Single edits to an antibody Fv designed against ferrous iron transport protein A

The starting design was an antibody Fv modelled against ferrous iron transport protein A from Neobittarella massiliensis, with its VH domain over a helix and nearby loops and its VL domain mainly against strands.

Target: MRAKELPARTLRDLRPGQSGRVGEVGGSGPLRTRLLELGLTPGVRVLVKKVAPFGDPIEISLRGYVLSLRKSQAQEITLAGR

Starting design: VH: EVQLVESGGGLVKPGGSLKLSCTASGFTFSSYFMSWVRQTPEKRLEWVAFINPSGSLAYYPDTVKGRFTISRDNAENTLYLQMSSLKSEDTAIYYCAREFKIFYDYWGLGTTLTVSS VL: DIQMTQSPSSLSASLGGRVTITCKASQDVFEDLAWYQHKPGKGPRLLIHYASSLQPGIPSRFSGSGSGRDYSFSISNLEPEDVATYYCLQSDGPSSFGAGTKLELK

Predicted complex (target, then binder):
């Protein structure tokens, strides 16, 4: 058992310089629709670039552009394999 | 069944403007990210514009940023590319492309823009 | 910007033969790579996505492989309808294509 570090389960769990693929997008209907509209769709690779001085929001890169995402939004995005 | 039909190409002088259209059928247009991709006379393929399903987010490479505007009318199942300040380098066949899992799975036949004095 | 170096620029092969085309990315693209067939007067046709996954309806004589920066595409048992130009596409960053490979049959 590897108890020292748990694998990232949502986009919120990624540290600066880490990436993951979007698995599922959760949340309420309006929140889910907004996240999908921003391009956070299943299969897209997302890189966490940096975290703001107060720990929120996080800056991410996807599809060749950059977005700011709140931790509450990032926790709704599960990571898929690969 | 999925069809994308581009139109509006033609001959334009440098500095001119032209608007391309792409009509979609056979799928729920309003649910898809869409792009314009062009093929230059040298047979290179270049992405030139990207738009989200609602039309609220658009992105461009630096080569066309500020000169090209992608838009969509979901009620009319139509994608647009407004081009201005055209240059000879913009001469190309312009394709409308549908996104599926970050790749372009369906393309139209293209419409040709020629920018020449 | 991610540059895709595609090789060769052209090739000629016999019916029933096998060809291989390569693309090398300027940085890791994490298998966000597709292969397209393009014939004059038509739009490009998606053959392979995610480096190795065959699109539905595409014959299994088309295949793709690779990871990191290095990707390969092969056609076995060449047929007359395979005469076309082939392109790789990376979609990890802003989409960019290889320069293309023109395939002819001799």
């Amino acid at each position: 058992m590897r108890a020292k570090e748990l694998p990232a389960r949502t986009l919120r769990d990624l540290r600066p310089g880490q990436s993951g693929r979007v698995g599922e997008v959760g949340g309420s209907g309006p929140l889910r629709t907004r996240l999908l509209e921003l391009g956070l769709t299943p299969g897209v690779r997302v890189l966490v670039k940096k975290v703001a001085p107060f720990g929120d929001p996080i800056e991410i890169s996807l599809r060749g552009y950059v977005l700011s995402l709140r931790k509450s939004q990032a926790q709704e995005i599960t990571l898929a394999g690969r | 069944e999925v069809q994308l039909v581009e139109s509006g190409g033609g001959l334009v002088k440098p500095g001119g403007s032209l608007k391309l259209s792409c009509t979609a059928s056979g799928f729920t247009f309003s649910s898809y990210f869409m792009s314009w991709v062009r093929q230059t006379p040298e047979k290179r393929l270049e992405w030139v514009a990207f738009i989200n399903p609602s039309g609220s987010l658009a992105y461009y490479p630096d080569t066309v940023k500020g000169r090209f505007t992608i838009s969509r009318d979901n009620a009319e199942n139509t994608l647009y590319l407004q081009m201005s300040s055209l240059k000879s380098e913009d001469t190309a066949i312009y394709y409308c492309a549908r996104e599926f899992k970050i790749f372009y799975d369906y393309w139209g036949l293209g419409t040709t823009l020629t920018v020449s004095s | 910007d991610i540059q895709m170096t595609q090789s060769p620029s052209s090739l000629s092969a016999s019916l029933g033969g096998r060809v291989t085309i390569t693309c090398k990315a300027s940085q890791d693209v994490f298998e966000d790579l597709a292969w397209y067939q393009h014939k004059p007067g038509k739009g490009p046709r998606l053959l392979i996505h995610y480096a190795s996954s065959l699109q539905p309806g595409i014959p299994s004589r088309f295949s793709g492989s690779g990871s990191g920066r290095d990707y390969s595409f092969s056609i076995s048992n060449l047929e007359p309808e395979d005469v076309a130009t082939y392109y790789c596409l990376q979609s990890d960053g802003p989409s960019s294509f290889g320069a293309g490979t023109k395939l002819e049959l001799k």

Numbering is sequential along each chain; binder residues are marked VH or VL, and unmarked residues are the target's. CDR-H1 and CDR-H2 gathered around the helical Glu37 and Leu38, with CDR-H2 extending to Tyr65. CDR-H3 reached Arg63 and Val44, while the VL loops met Arg21, Gly43, Arg45 and Gly64. All structures and outcomes here were computed, and none was measured. Each variant was compared with the baseline, the best design up to that point.

VH Phe50→Ile replaced a CDR-H2 ring that rested against Tyr65. Predicted binding was sharply reduced. Isoleucine kept no consistent contact with the target, probably because its shorter, branched side chain could not reach the tyrosine.

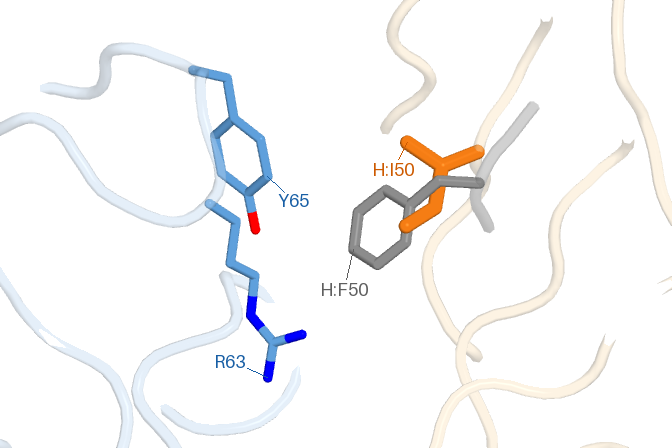
VH Phe50→Ile near Arg63 and Tyr65, with the old side chain in gray, the new one in orange and target residues in blue. Only one of the repeated predictions is pictured each time, with dashes for its possible hydrogen bonds; the text counts only contacts that most of the models share.

VH Asn52→His altered a CDR-H2 residue that hydrogen-bonded to both the backbone and side chain of Glu37. The variant scored far below the baseline. Its placement on the target was uncertain, but a ring may be unable to reproduce the two bonds of the compact amide.

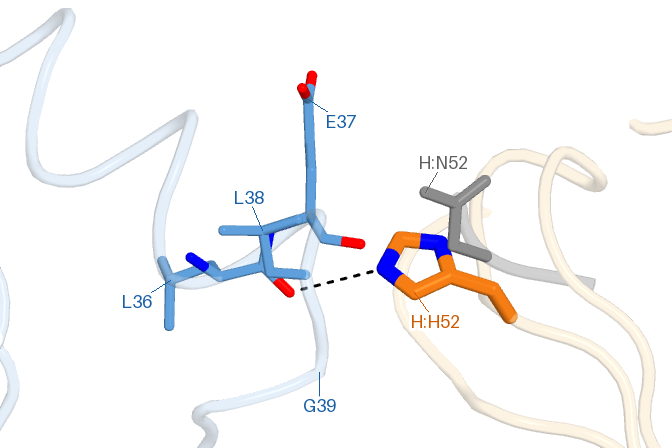
VH Asn52→His with target residues Leu36 to Gly39.

VH Leu57→Tyr changed the CDR-H2 side chain lying against Leu38. This was computed to be strongly unfavorable. No reliable binding geometry emerged; a long ring with a polar tip may have fitted poorly at this aliphatic contact.

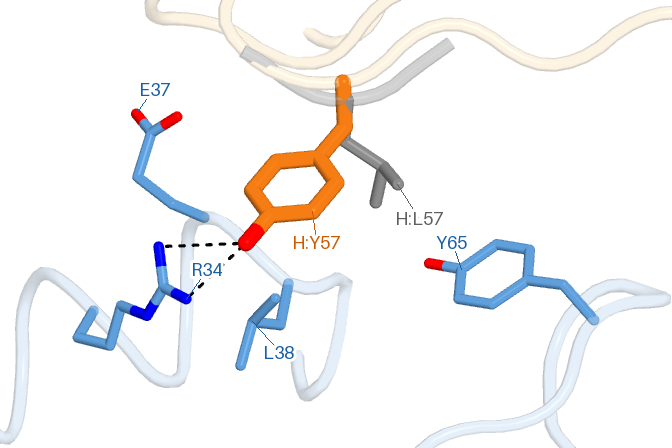
VH Leu57→Tyr with Arg34, Glu37, Leu38 and Tyr65.

In CDR-H1, VH Phe33→Met exchanged the ring covering Glu37 and Gly39 for a flexible chain. It came out far behind in the prediction, and the complex could not be modelled with confidence. Glycine leaves the target's backbone exposed, and a flat ring plausibly covered it better.

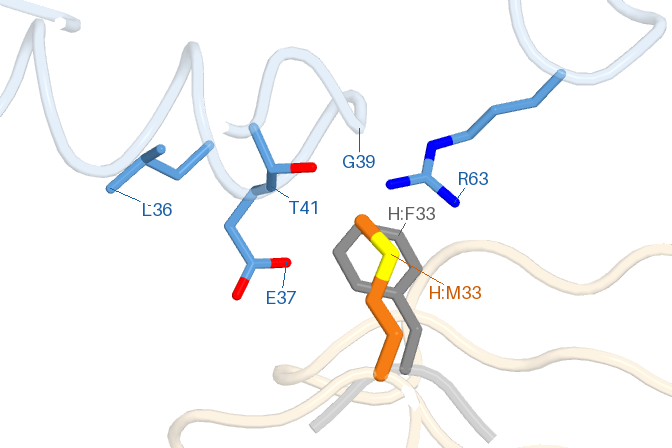
VH Phe33→Met with Glu37, Gly39, Thr41 and Arg63.

VL Ser95→Tyr enlarged a CDR-L3 residue that had no persistent target contact. The variant ranked lower. Tyrosine only grazed Arg63, while VL Tyr50 lost its hydrogen bond to the Gly43 backbone, suggesting that the added bulk shifted VL.

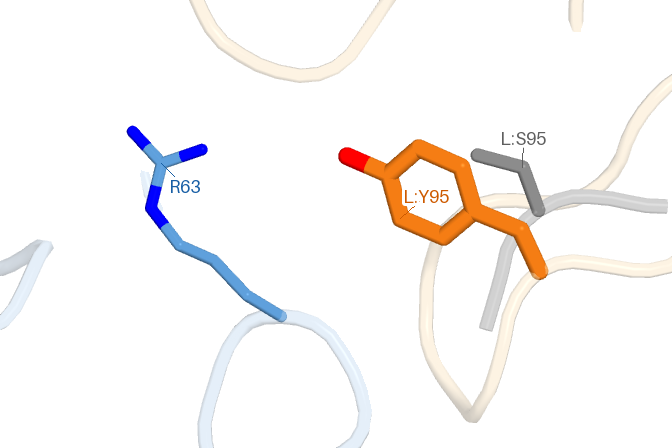
VL Ser95→Tyr beside Arg63.

VH Pro53→Leu removed a CDR-H2 proline that leaned on Glu37. Predicted binding was reduced. Leucine made only marginal contact with Glu37, although VH Phe33 gained contacts with Thr41 and Arg63. Proline's rigidity may have helped position its hydrogen-bonding neighbors.

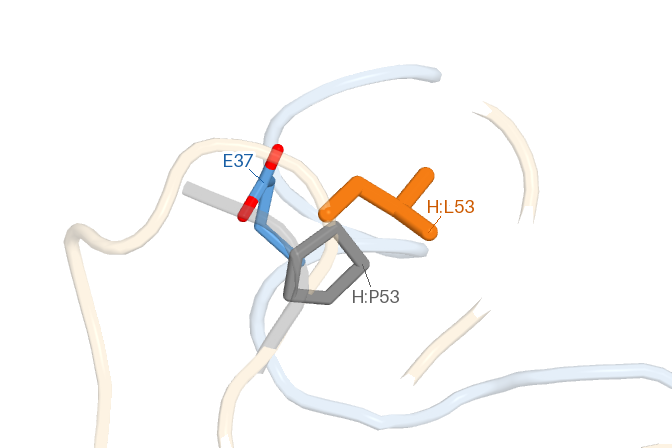
VH Pro53→Leu beside Glu37.

VH Glu99→Ser took away the CDR-H3 carboxylate that formed a salt bridge with Arg63. The variant ranked much lower. Serine did not hold any target contact, and a new hydrogen bond from the VH Lys101 backbone to Arg63 apparently could not replace the charge pair.

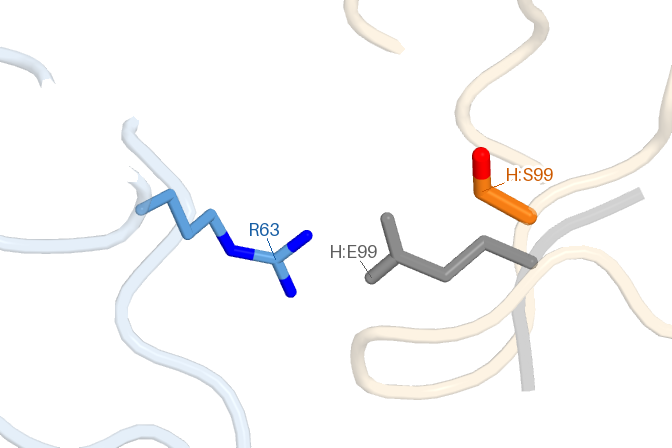
VH Glu99→Ser beside Arg63.

VH Phe33→Trp put a larger ring at the position facing Glu37 and Gly39. It scored below the baseline, though by less than methionine had. Tryptophan retained Gly39 and reached Arg63 but left Glu37. The pair of results suggested a preference for an aromatic ring of phenylalanine's size.

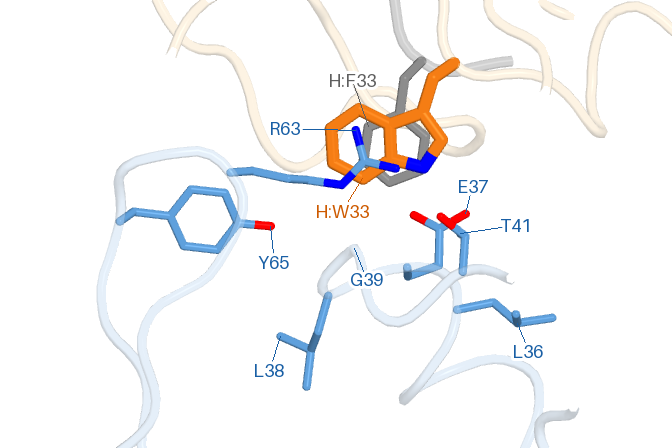
VH Phe33→Trp with Glu37, Gly39, Thr41, Arg63 and Tyr65.

VH Ala58→Thr added a branched, polar side chain at a CDR-H2 position with no lasting target contact. Predicted binding improved, and the variant became the baseline. Threonine also stayed clear of the target, while VH Phe33 gained contact with Thr41. That contact had appeared with the unfavorable VH Pro53→Leu too, so it was not a sufficient explanation. Threonine, which favors extended backbones, may have steadied the loop's flank.

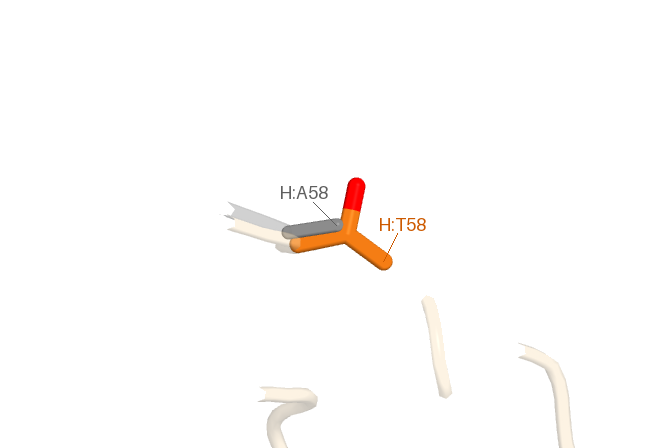
VH Ala58→Thr, with no target residue close enough to be drawn.

On this baseline, VH Ser54→Arg replaced a CDR-H2 residue that hydrogen-bonded to Glu37 through both its backbone and its hydroxyl. The edit was computed to be highly unfavorable. Arginine kept the backbone bond and lay against Glu37 without forming a salt bridge. A short hydrogen-bond donor seemed to matter more here than an opposite charge.

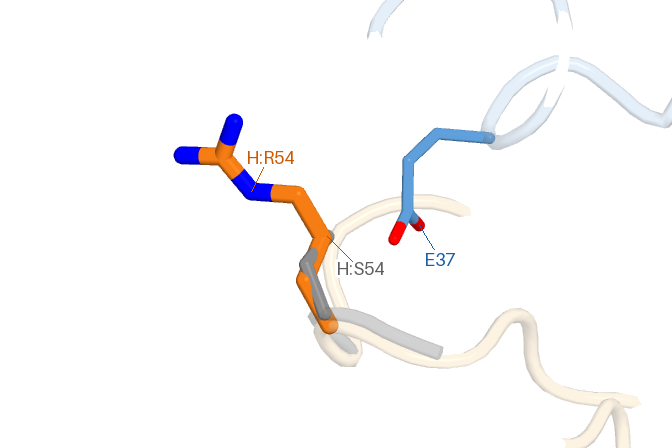
VH Ser54→Arg beside Glu37.

VH Leu57→Val shortened a side chain that now touched both Leu38 and Tyr65. The variant fell far behind in the prediction. Valine merely brushed Leu38 and missed Tyr65, and VH Asn52 lost its close packing with Glu37. Taken with the tyrosine result, this pointed to a site needing leucine's reach and shape.

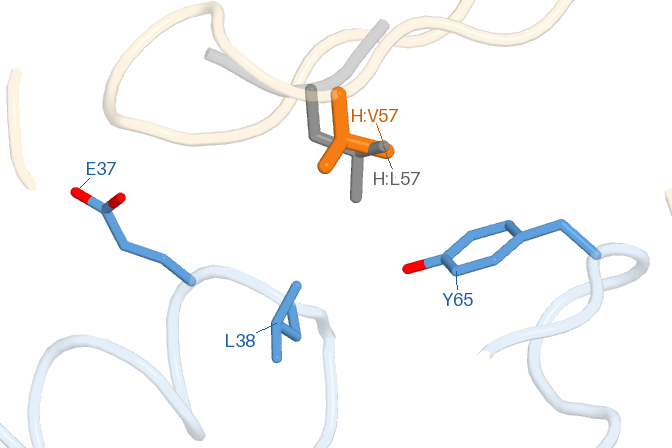
VH Leu57→Val with Glu37, Leu38 and Tyr65.

VH Asn52→Phe substituted a nonpolar ring for the amide that nestled against Glu37 and hydrogen-bonded to it twice. Predicted binding was greatly reduced. As with histidine, the model gave no dependable placement. Both results were consistent with a tight polar site that had little room for a ring.

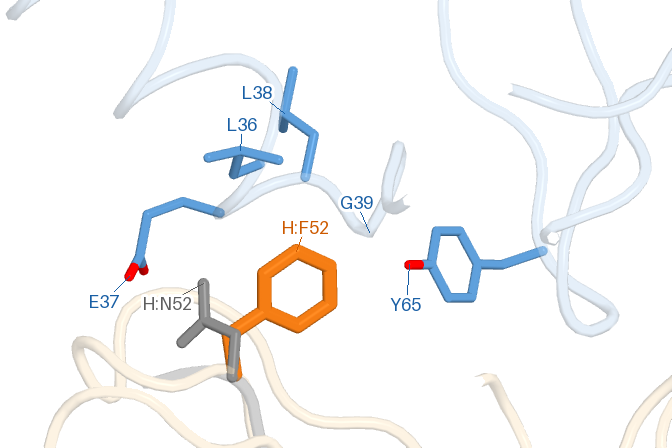
VH Asn52→Phe, laid onto the earlier design's pose, with Leu36 to Gly39 and Tyr65.

VH Tyr59→Leu changed a CDR-H2 residue that, in this baseline, contacted Gly64 and Tyr65 and hydrogen-bonded to the Gly64 backbone. Predicted binding was essentially unchanged, and the edit was not kept. Leucine held only the Tyr65 contact, and VH Asn52 packed less closely with Glu37. Hydrophobic contact with Tyr65 therefore appeared to be enough.

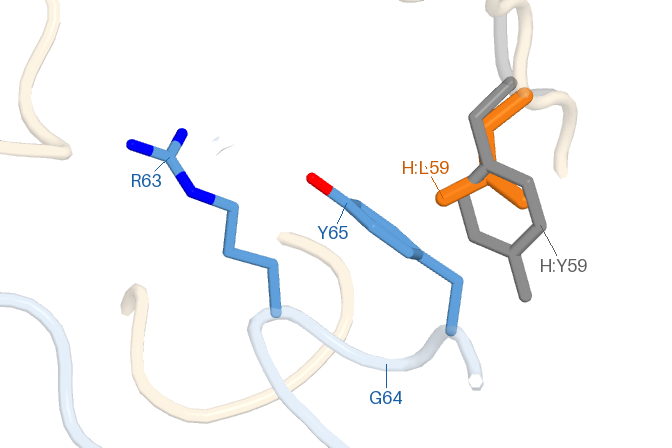
VH Tyr59→Leu with Arg63, Gly64 and Tyr65.

In CDR-L1, VL Asp32→Trp replaced the salt-bridge partner of Arg21. The variant scored well below the baseline, by a large margin. Tryptophan lay against Arg21 and Gly43, but VH Ile102 lost Val44 and the VL Phe30 backbone lost its hydrogen bond to Arg21. The bulky ring probably pushed these neighbors off the target.

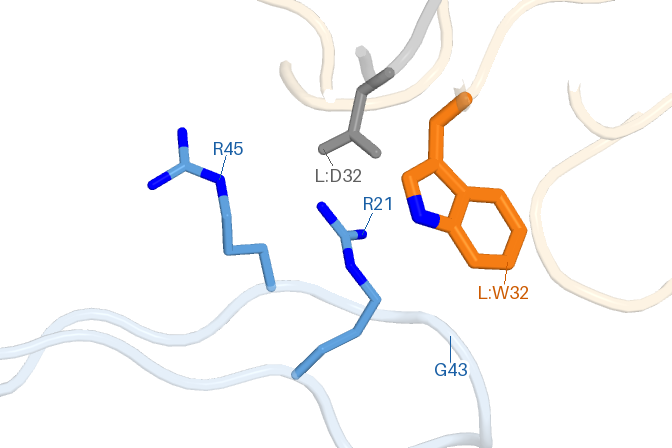
VL Asp32→Trp with Arg21, Gly43 and Arg45.

VH Tyr59→Gly deleted the side chain that spanned Gly64 and Tyr65. It ranked far lower. Glycine offered no stable contact, and packing was also lost between VH Phe33 and Thr41 and between VH Asn52 and Glu37. Since leucine had been tolerated, the likely cause was lost cover over Tyr65, perhaps with added backbone flexibility.

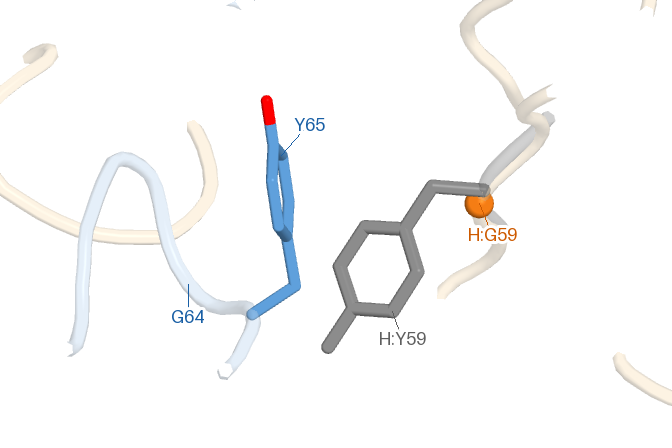
VH Tyr59→Gly with Gly64 and Tyr65.

VL Pro94→Arg placed a long, charged side chain at the CDR-L3 position adjoining Gly64. The variant came out ahead in the prediction and became the baseline, carrying VH Thr58 with it. Arginine likewise rested against Gly64 and formed no salt bridge with the target, while VH Tyr59 lost its hydrogen bond and packing with Gly64. These contacts did not explain the gain.

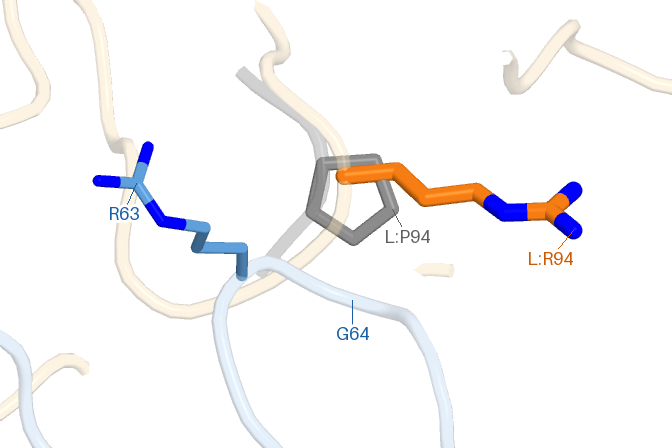
VL Pro94→Arg with Arg63 and Gly64.

VL Asp32→Met exchanged the carboxylate paired with Arg21 for a slender, uncharged chain. The variant scored about level with the baseline and was not adopted. Methionine lay along Arg21 and Arg45, and VL Tyr50 gained contact with Arg21. VH Tyr59 recovered its Gly64 interactions as VL Arg94 lost that contact. Packing apparently made up for the salt bridge, implying that tryptophan's penalty came mainly from its bulk.

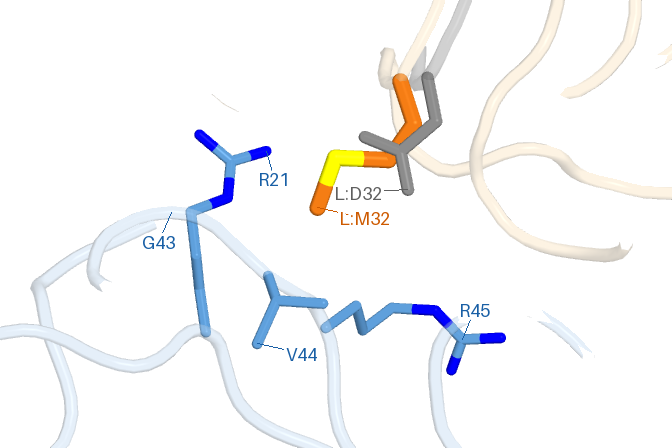
VL Asp32→Met with Arg21, Gly43, Val44 and Arg45.

The best design overall was VH Ala58→Thr/VL Pro94→Arg. Its predicted binding was greatly improved over the start, and its interface was modelled with confidence.

Final design: VH: EVQLVESGGGLVKPGGSLKLSCTASGFTFSSYFMSWVRQTPEKRLEWVAFINPSGSLTYYPDTVKGRFTISRDNAENTLYLQMSSLKSEDTAIYYCAREFKIFYDYWGLGTTLTVSS VL: DIQMTQSPSSLSASLGGRVTITCKASQDVFEDLAWYQHKPGKGPRLLIHYASSLQPGIPSRFSGSGSGRDYSFSISNLEPEDVATYYCLQSDGRSSFGAGTKLELK

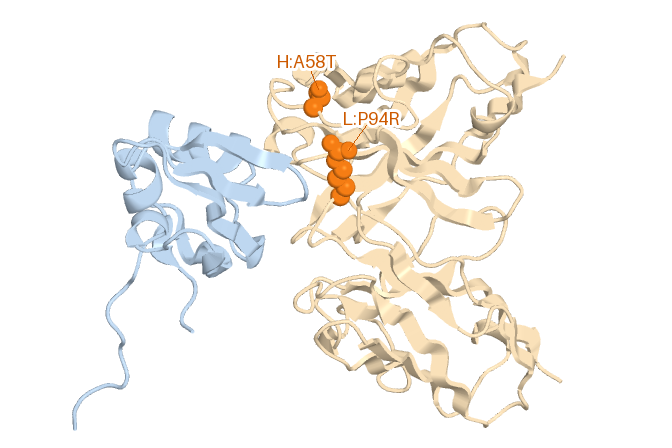
The whole final complex, with the target in pale blue, the binder in pale orange and side chains that differ from the start as orange spheres.

For this target, the predictions favored compact hydrogen-bonding residues around Glu37, namely VH Asn52 and VH Ser54, with VH Pro53 between them. They favored phenylalanine at VH 33 over Glu37 and Gly39, leucine at VH 57 against Leu38, and an acidic side chain at VH 99 for Arg63. Tyr65 was best served by phenylalanine at VH 50 and a substantial hydrophobic residue, tyrosine or leucine, at VH 59. Arg21 accepted aspartate or methionine at VL 32. Threonine at VH 58 and arginine at VL 94 were preferred, though their contacts gave no clear reason. The predictions argued against shortening the side chains around Leu38 and Tyr65, removing the charge facing Arg63, and adding bulk beside Glu37 or at VH 57, VL 32 or VL 95.